# Substitutions in a nanobody modelled against ribosomal protein uL18

The target is large ribosomal subunit protein uL18 from Candidatus Berkelbacteria.

Target sequence: MYQVPNRTTKRLARVRRIRAKLQGTAMRPRLSVHRSLTTLSAQLINDELGQTILAADSRGLTGKPVEKATLLGKKLADLAKTAGVAQIVFDRRGYKYHGQISSLATALRANGLEF

Starting nanobody, numbered sequentially along the chain: QVQLVESGGGLVQAGDSLRLSCAASGRTSRLVLMAWFRQAPGKEREFVAAIFLLTGKTYYADSVRGRFTISKDNAKNTVNLRMNSLKSEDTAIYYCAALENLLSDNLDEVENYDYWGQGTQVTVSS

The two are predicted to dock like this:
């Protein structure tokens, strides 16, 4: 049975503040990260058009959560490269920059995305 | 919902050029990629070319590289395929396809496309 993780009002406030600063464009779209109890996912968004360009998640990837985050980062970077995107705005949605989130970001950079 | 309408097909001689167009209508703002596929009699539908609407990045099947050019006209939501140096093996029904969110980098897999046109016949006689 899946349980929704408890979220604090501090995280939600942090997400709103970060989004006000992190606007994606066609040349530098925004990679928005979501984390659930069992799944890490992300979407690359052109906020100028309200368009999701690409998306991927950790379902079907194998390994420990940090290993899945690394594989997800490679997958997202490969999709971005296929779509012709080299620069992004990384939107960690108020999640702290460690564990799965930092592994994802490291993998994105290691696989050629600039941010 | 999106509708795709191909045009420009016809009968030509080997060595000729032909230009196909695909017009997208409806809720097109979510489209990310438009592509051309073709299907010769007795064969499976195969990838020809694709273009990312945001970046203009293009991809071509090896069999058409250097002869075909895909381009876009964002003002008209239209994608064109200019086919030069046509050969008899280019004879096929040409289909326009489009997708919203890019979920796989396998651009040549038909199941990855959300919308398809009705197709336009291209026949190249020797």

All structures and binding changes described here come from computational prediction, and none is a laboratory measurement.

## CDR1 and the CDR3 leucines

Design 1 combines V32Y and L103W in the binder, and predicted binding is far weaker than for the starting sequence. Originally, V32 rests against target Q51 and I53, and L103 against target A55, all on one strand. The variant cannot be placed reliably on the target. The larger rings may not fit, but either substitution could be responsible.

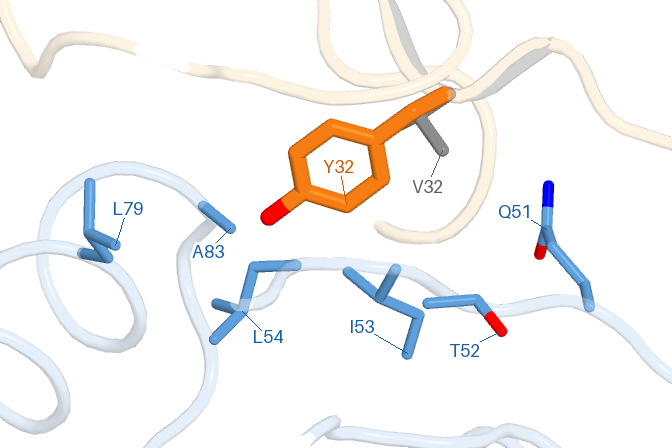
V32Y overlaid on the starting pose near target Q51, I53 and L54, with the old side chain gray, the new one orange and target residues blue. Throughout, dashed lines are the polar contacts of just the one model drawn; some don't hold up in repeat predictions, and the text doesn't count them.

Design 2, with L31Y and L107M, underperforms in silico. Binder residue 31 keeps its backbone hydrogen bond to target Q51, and M107 meets target T82 as the leucine does. Elsewhere, binder S29 gains a backbone hydrogen bond to Q51, while binder Y59 stops packing against T82. That loss may contribute, although it cannot be assigned to either substitution.

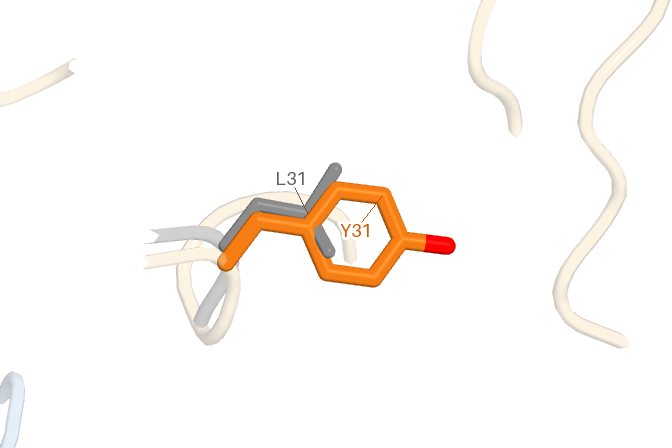
L31Y, with no target residue near enough to draw.

## CDR2 and the end of the target helix

In design 3, T55V is expected to reduce affinity. Both side chains contact target G84, but only threonine forms a hydrogen bond to the backbone of target A83. Because valine is nearly the same size, the missing hydroxyl is the likely cause.

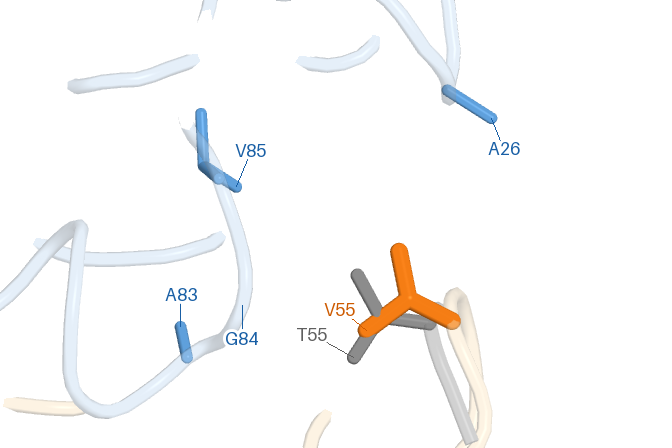
T55V beside target A26, A83, G84 and V85.

Design 4 carries T58I and is a better predicted binder. Neither residue makes steady contact with the target, so the contacts do not explain the gain. This design replaces the start as the parent sequence, the one on which further substitutions are made and judged.

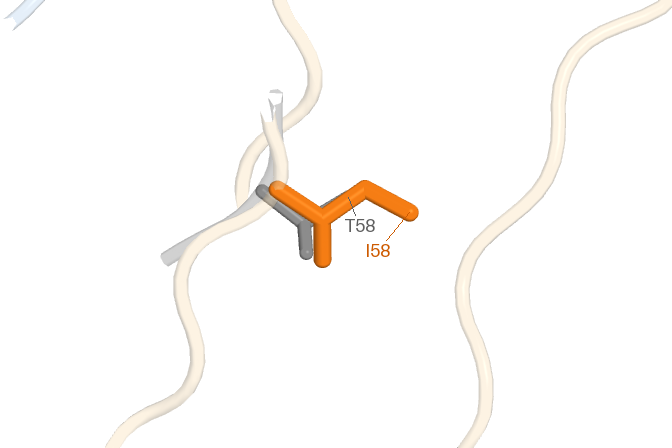
T58I, with no target residue within drawing distance.

F52Y, in design 5, is predicted to be strongly deleterious. Binder F52 lies against target T82 and A83 at the end of the helix, whereas the tyrosine variant has no dependable binding pose. The only addition is a hydroxyl, which suggests that the ring tip lacks either room or a polar partner.

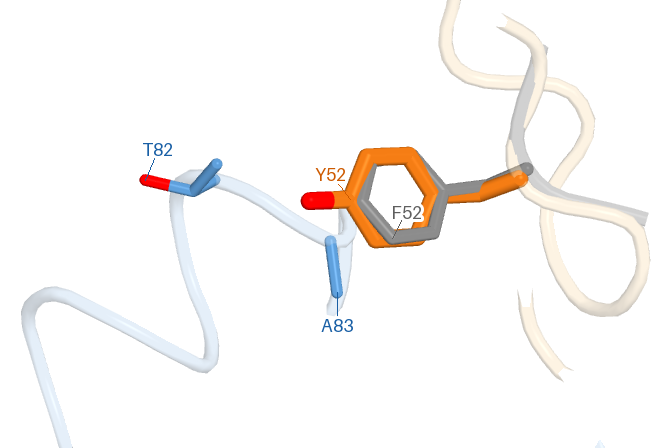
F52Y next to target T82 and A83.

## Packing side chains of CDR2 and CDR3

Design 6 pairs L54D with L102V and underperforms by a wide margin in silico. In the parent sequence, binder L54 touches target A26, N46 and I53. Binder L102 forms backbone-to-backbone hydrogen bonds with target I53 and A55 and rests on target L54 and L79. No reliable complex emerges for the variant. Burying a charge or shortening a hydrophobic anchor could each be costly.

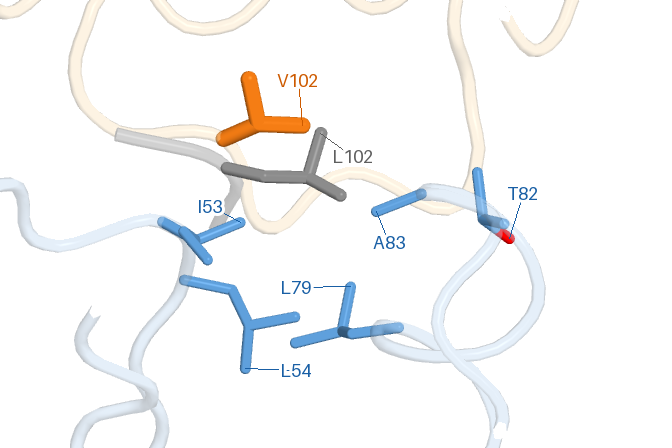
L102V overlaid on the parent pose, among target I53, L54, L79, T82 and A83.

With L103Y, design 7 shows weaker predicted binding. Tyrosine keeps the leucine's contact with target A55, and binder R30 gains a backbone hydrogen bond to target Q51. These contacts leave the decline unexplained.

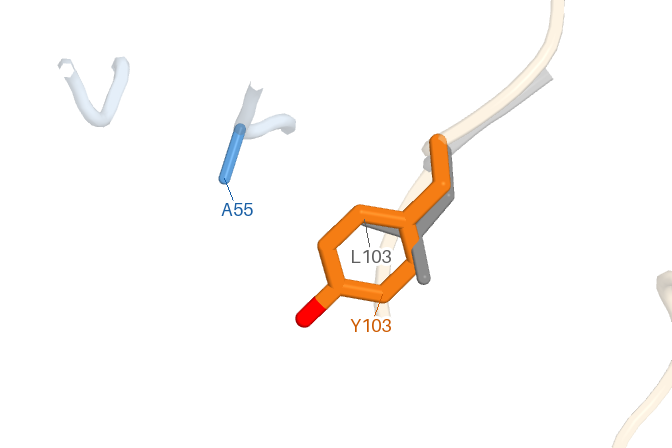
L103Y beside target A55.

Design 8 introduces L107R, which is expected to reduce affinity sharply. Binder L107 sits against target T82, but with arginine the nanobody's placement becomes uncertain. A long, charged side chain is probably a poor replacement for nonpolar packing on this helix.

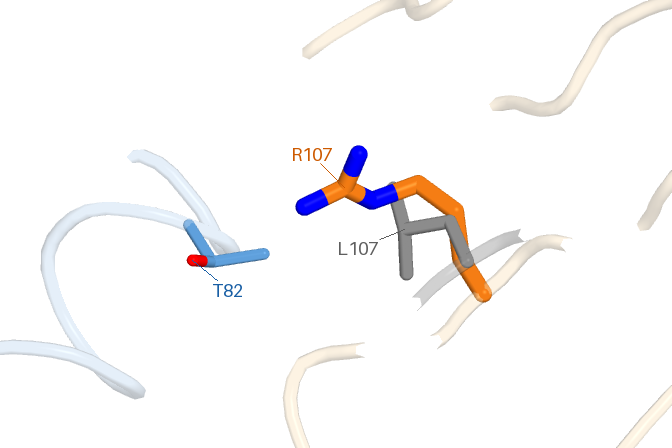
L107R near target T82.

Design 9, carrying L54M and K57R, is a much poorer predicted binder. Methionine retains the contacts with target A26, N46 and I53, and arginine adds target A83 to the lysine's contact with G84. However, binder L102 loses its backbone hydrogen bond with target A55. Disturbed pairing with the strand may outweigh the added contact, though neither substitution is tested alone.

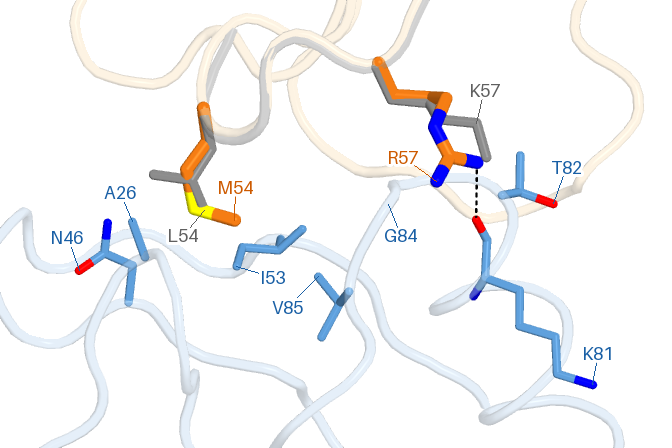
L54M and K57R with surrounding target residues, including A26, N46, I53, T82 and G84.

L54K and L107F together make predicted binding far weaker in design 10. The two leucines of the parent sequence cover target A26, N46 and I53 at one site and T82 at the other, while the variant yields no trustworthy pose. The charge of lysine, the bulk of phenylalanine or both may be at fault.

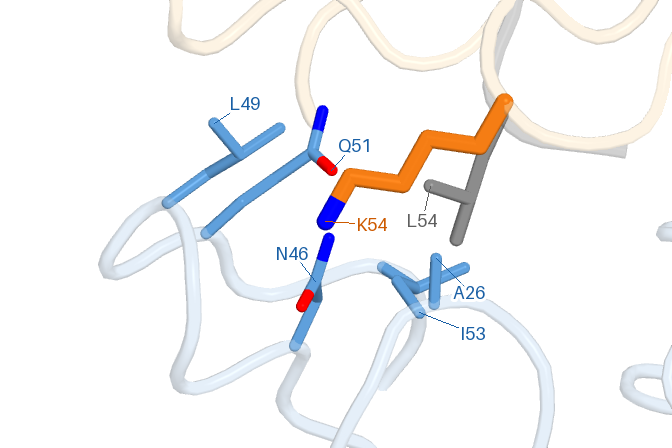
L54K overlaid on the parent pose, near target A26, N46, L49, Q51 and I53.

## Along the target strand

In design 11, L31I is predicted to be neutral, and the parent sequence is retained. The backbone hydrogen bond from binder residue 31 to target Q51 persists, and binder S29 adds another. A contact made through the main chain plausibly tolerates this exchange of similar side chains.

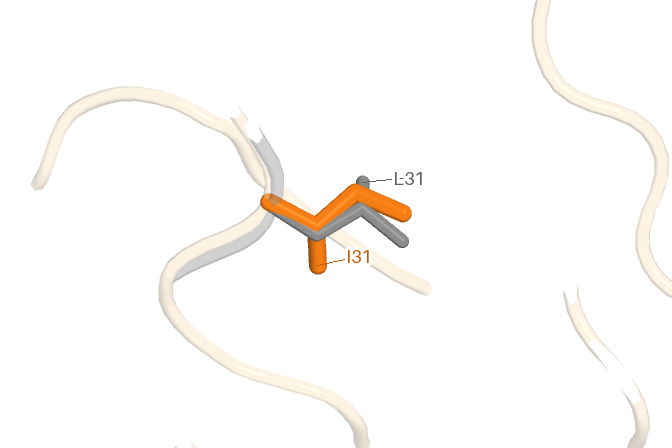
L31I, with no target residue close enough to show.

Design 12 carries N101V and greatly outperforms the parent sequence in silico. Binder N101 only grazes target residues T52 to A55, whereas valine settles against target T52 and L54. A compact nonpolar side chain appears to suit this surface, extending the packing next to binder L102. N101V joins T58I in the parent sequence.

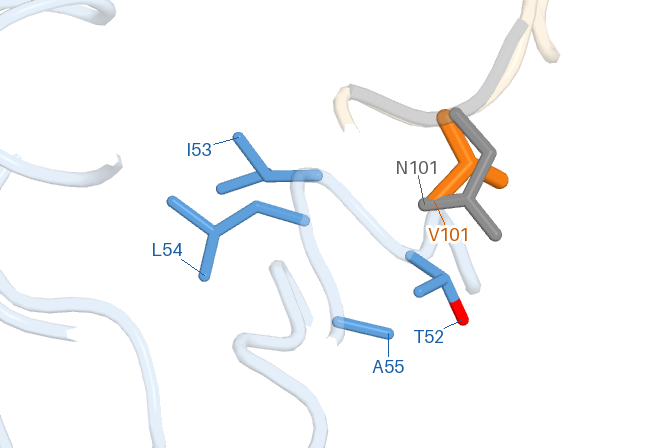
N101V alongside target T52, I53, L54 and A55.

## The target helix and neighbouring loops

The combination of L54N and D105T in design 13 is expected to enhance affinity. Binder residue 54 keeps its contact with target A26 and trades packing on I53 for a hydrogen bond to Q51. Binder residue 105 shifts from target T82 to D78 and L79, and binder T55 gains contact with target M27.

A neutral amide may supply polar bonding without the cost of burying a charge, while removing the aspartate may ease repulsion from target D78. The separate contributions are unknown, and both substitutions enter the parent sequence.

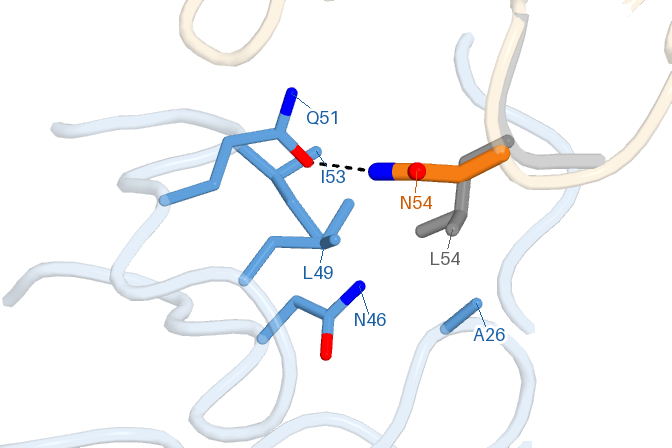
L54N among target A26, N46, L49, Q51 and I53.

T105L leaves predicted binding essentially unchanged in design 14 and is not carried forward. Leucine contacts target D78 and L79 just as threonine does, suggesting that the hydroxyl is dispensable here.

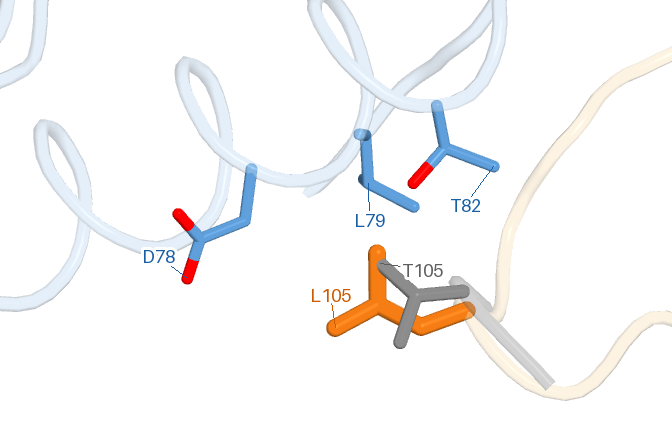
T105L beside target D78, L79 and T82.

Design 15, with K57N, performs about as well as the parent sequence in silico. Asparagine preserves the contact with target G84 and adds a hydrogen bond to the backbone of target T82, while binder T55 loses contact with target M27. These changes may offset each other, and K57 stays.

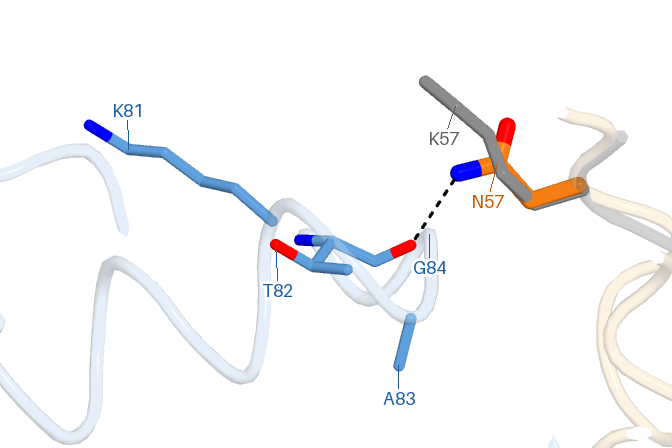
K57N near target K81, T82, A83 and G84.

## The interface as a whole

The best design overall is design 13, which carries L54N, T58I, N101V and D105T. Its interface is modelled with confidence, and its predicted binding is far stronger than that of the starting nanobody.

Final sequence: QVQLVESGGGLVQAGDSLRLSCAASGRTSRLVLMAWFRQAPGKEREFVAAIFLNTGKIYYADSVRGRFTISKDNAKNTVNLRMNSLKSEDTAIYYCAALEVLLSTNLDEVENYDYWGQGTQVTVSS

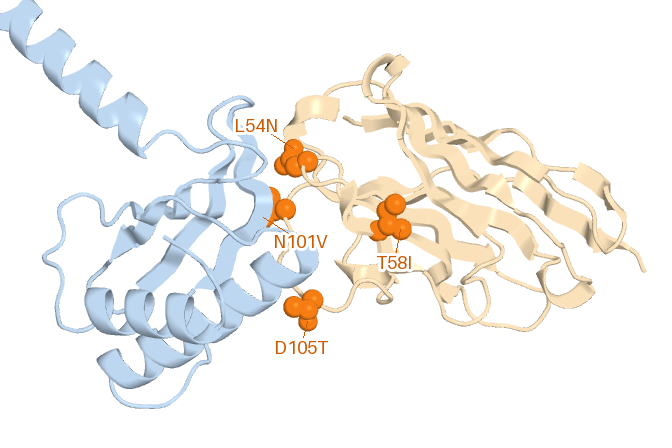
The whole final complex, with the target pale blue, the binder pale orange and side chains that differ from the start as orange spheres.

The predictions favor a binder that engages both the target's Q51–A55 strand and its D78–A83 helical segment. Along the strand, they favor a compact hydrophobic residue at binder position 101, the clearest single gain. Beside it, binder L102 pairs with the target backbone and bridges strand and helix. Binder V32 and L103 add aliphatic packing, while position 31 bonds through its backbone and accepts leucine or isoleucine.

Around the end of the helix, the favored binder residues are phenylalanine at 52, a hydrogen-bonding threonine at 55 and leucine at 107, with Y59 also holding target T82. Position 105 accepts uncharged threonine or leucine, and position 57 lysine or asparagine. Asparagine at 54 is supported only in combination with D105T, and isoleucine at 58 is favored despite having no steady target contact.

The predictions argue against tyrosine at binder positions 52 or 103, loss of the hydroxyl at 55 and arginine at 107. Paired substitutions also cast doubt, less conclusively, on a bulky ring at 32, a charge at 54 and a shorter side chain at 102. Added contacts do not by themselves ensure stronger predicted binding, particularly when backbone pairing with the strand is weakened.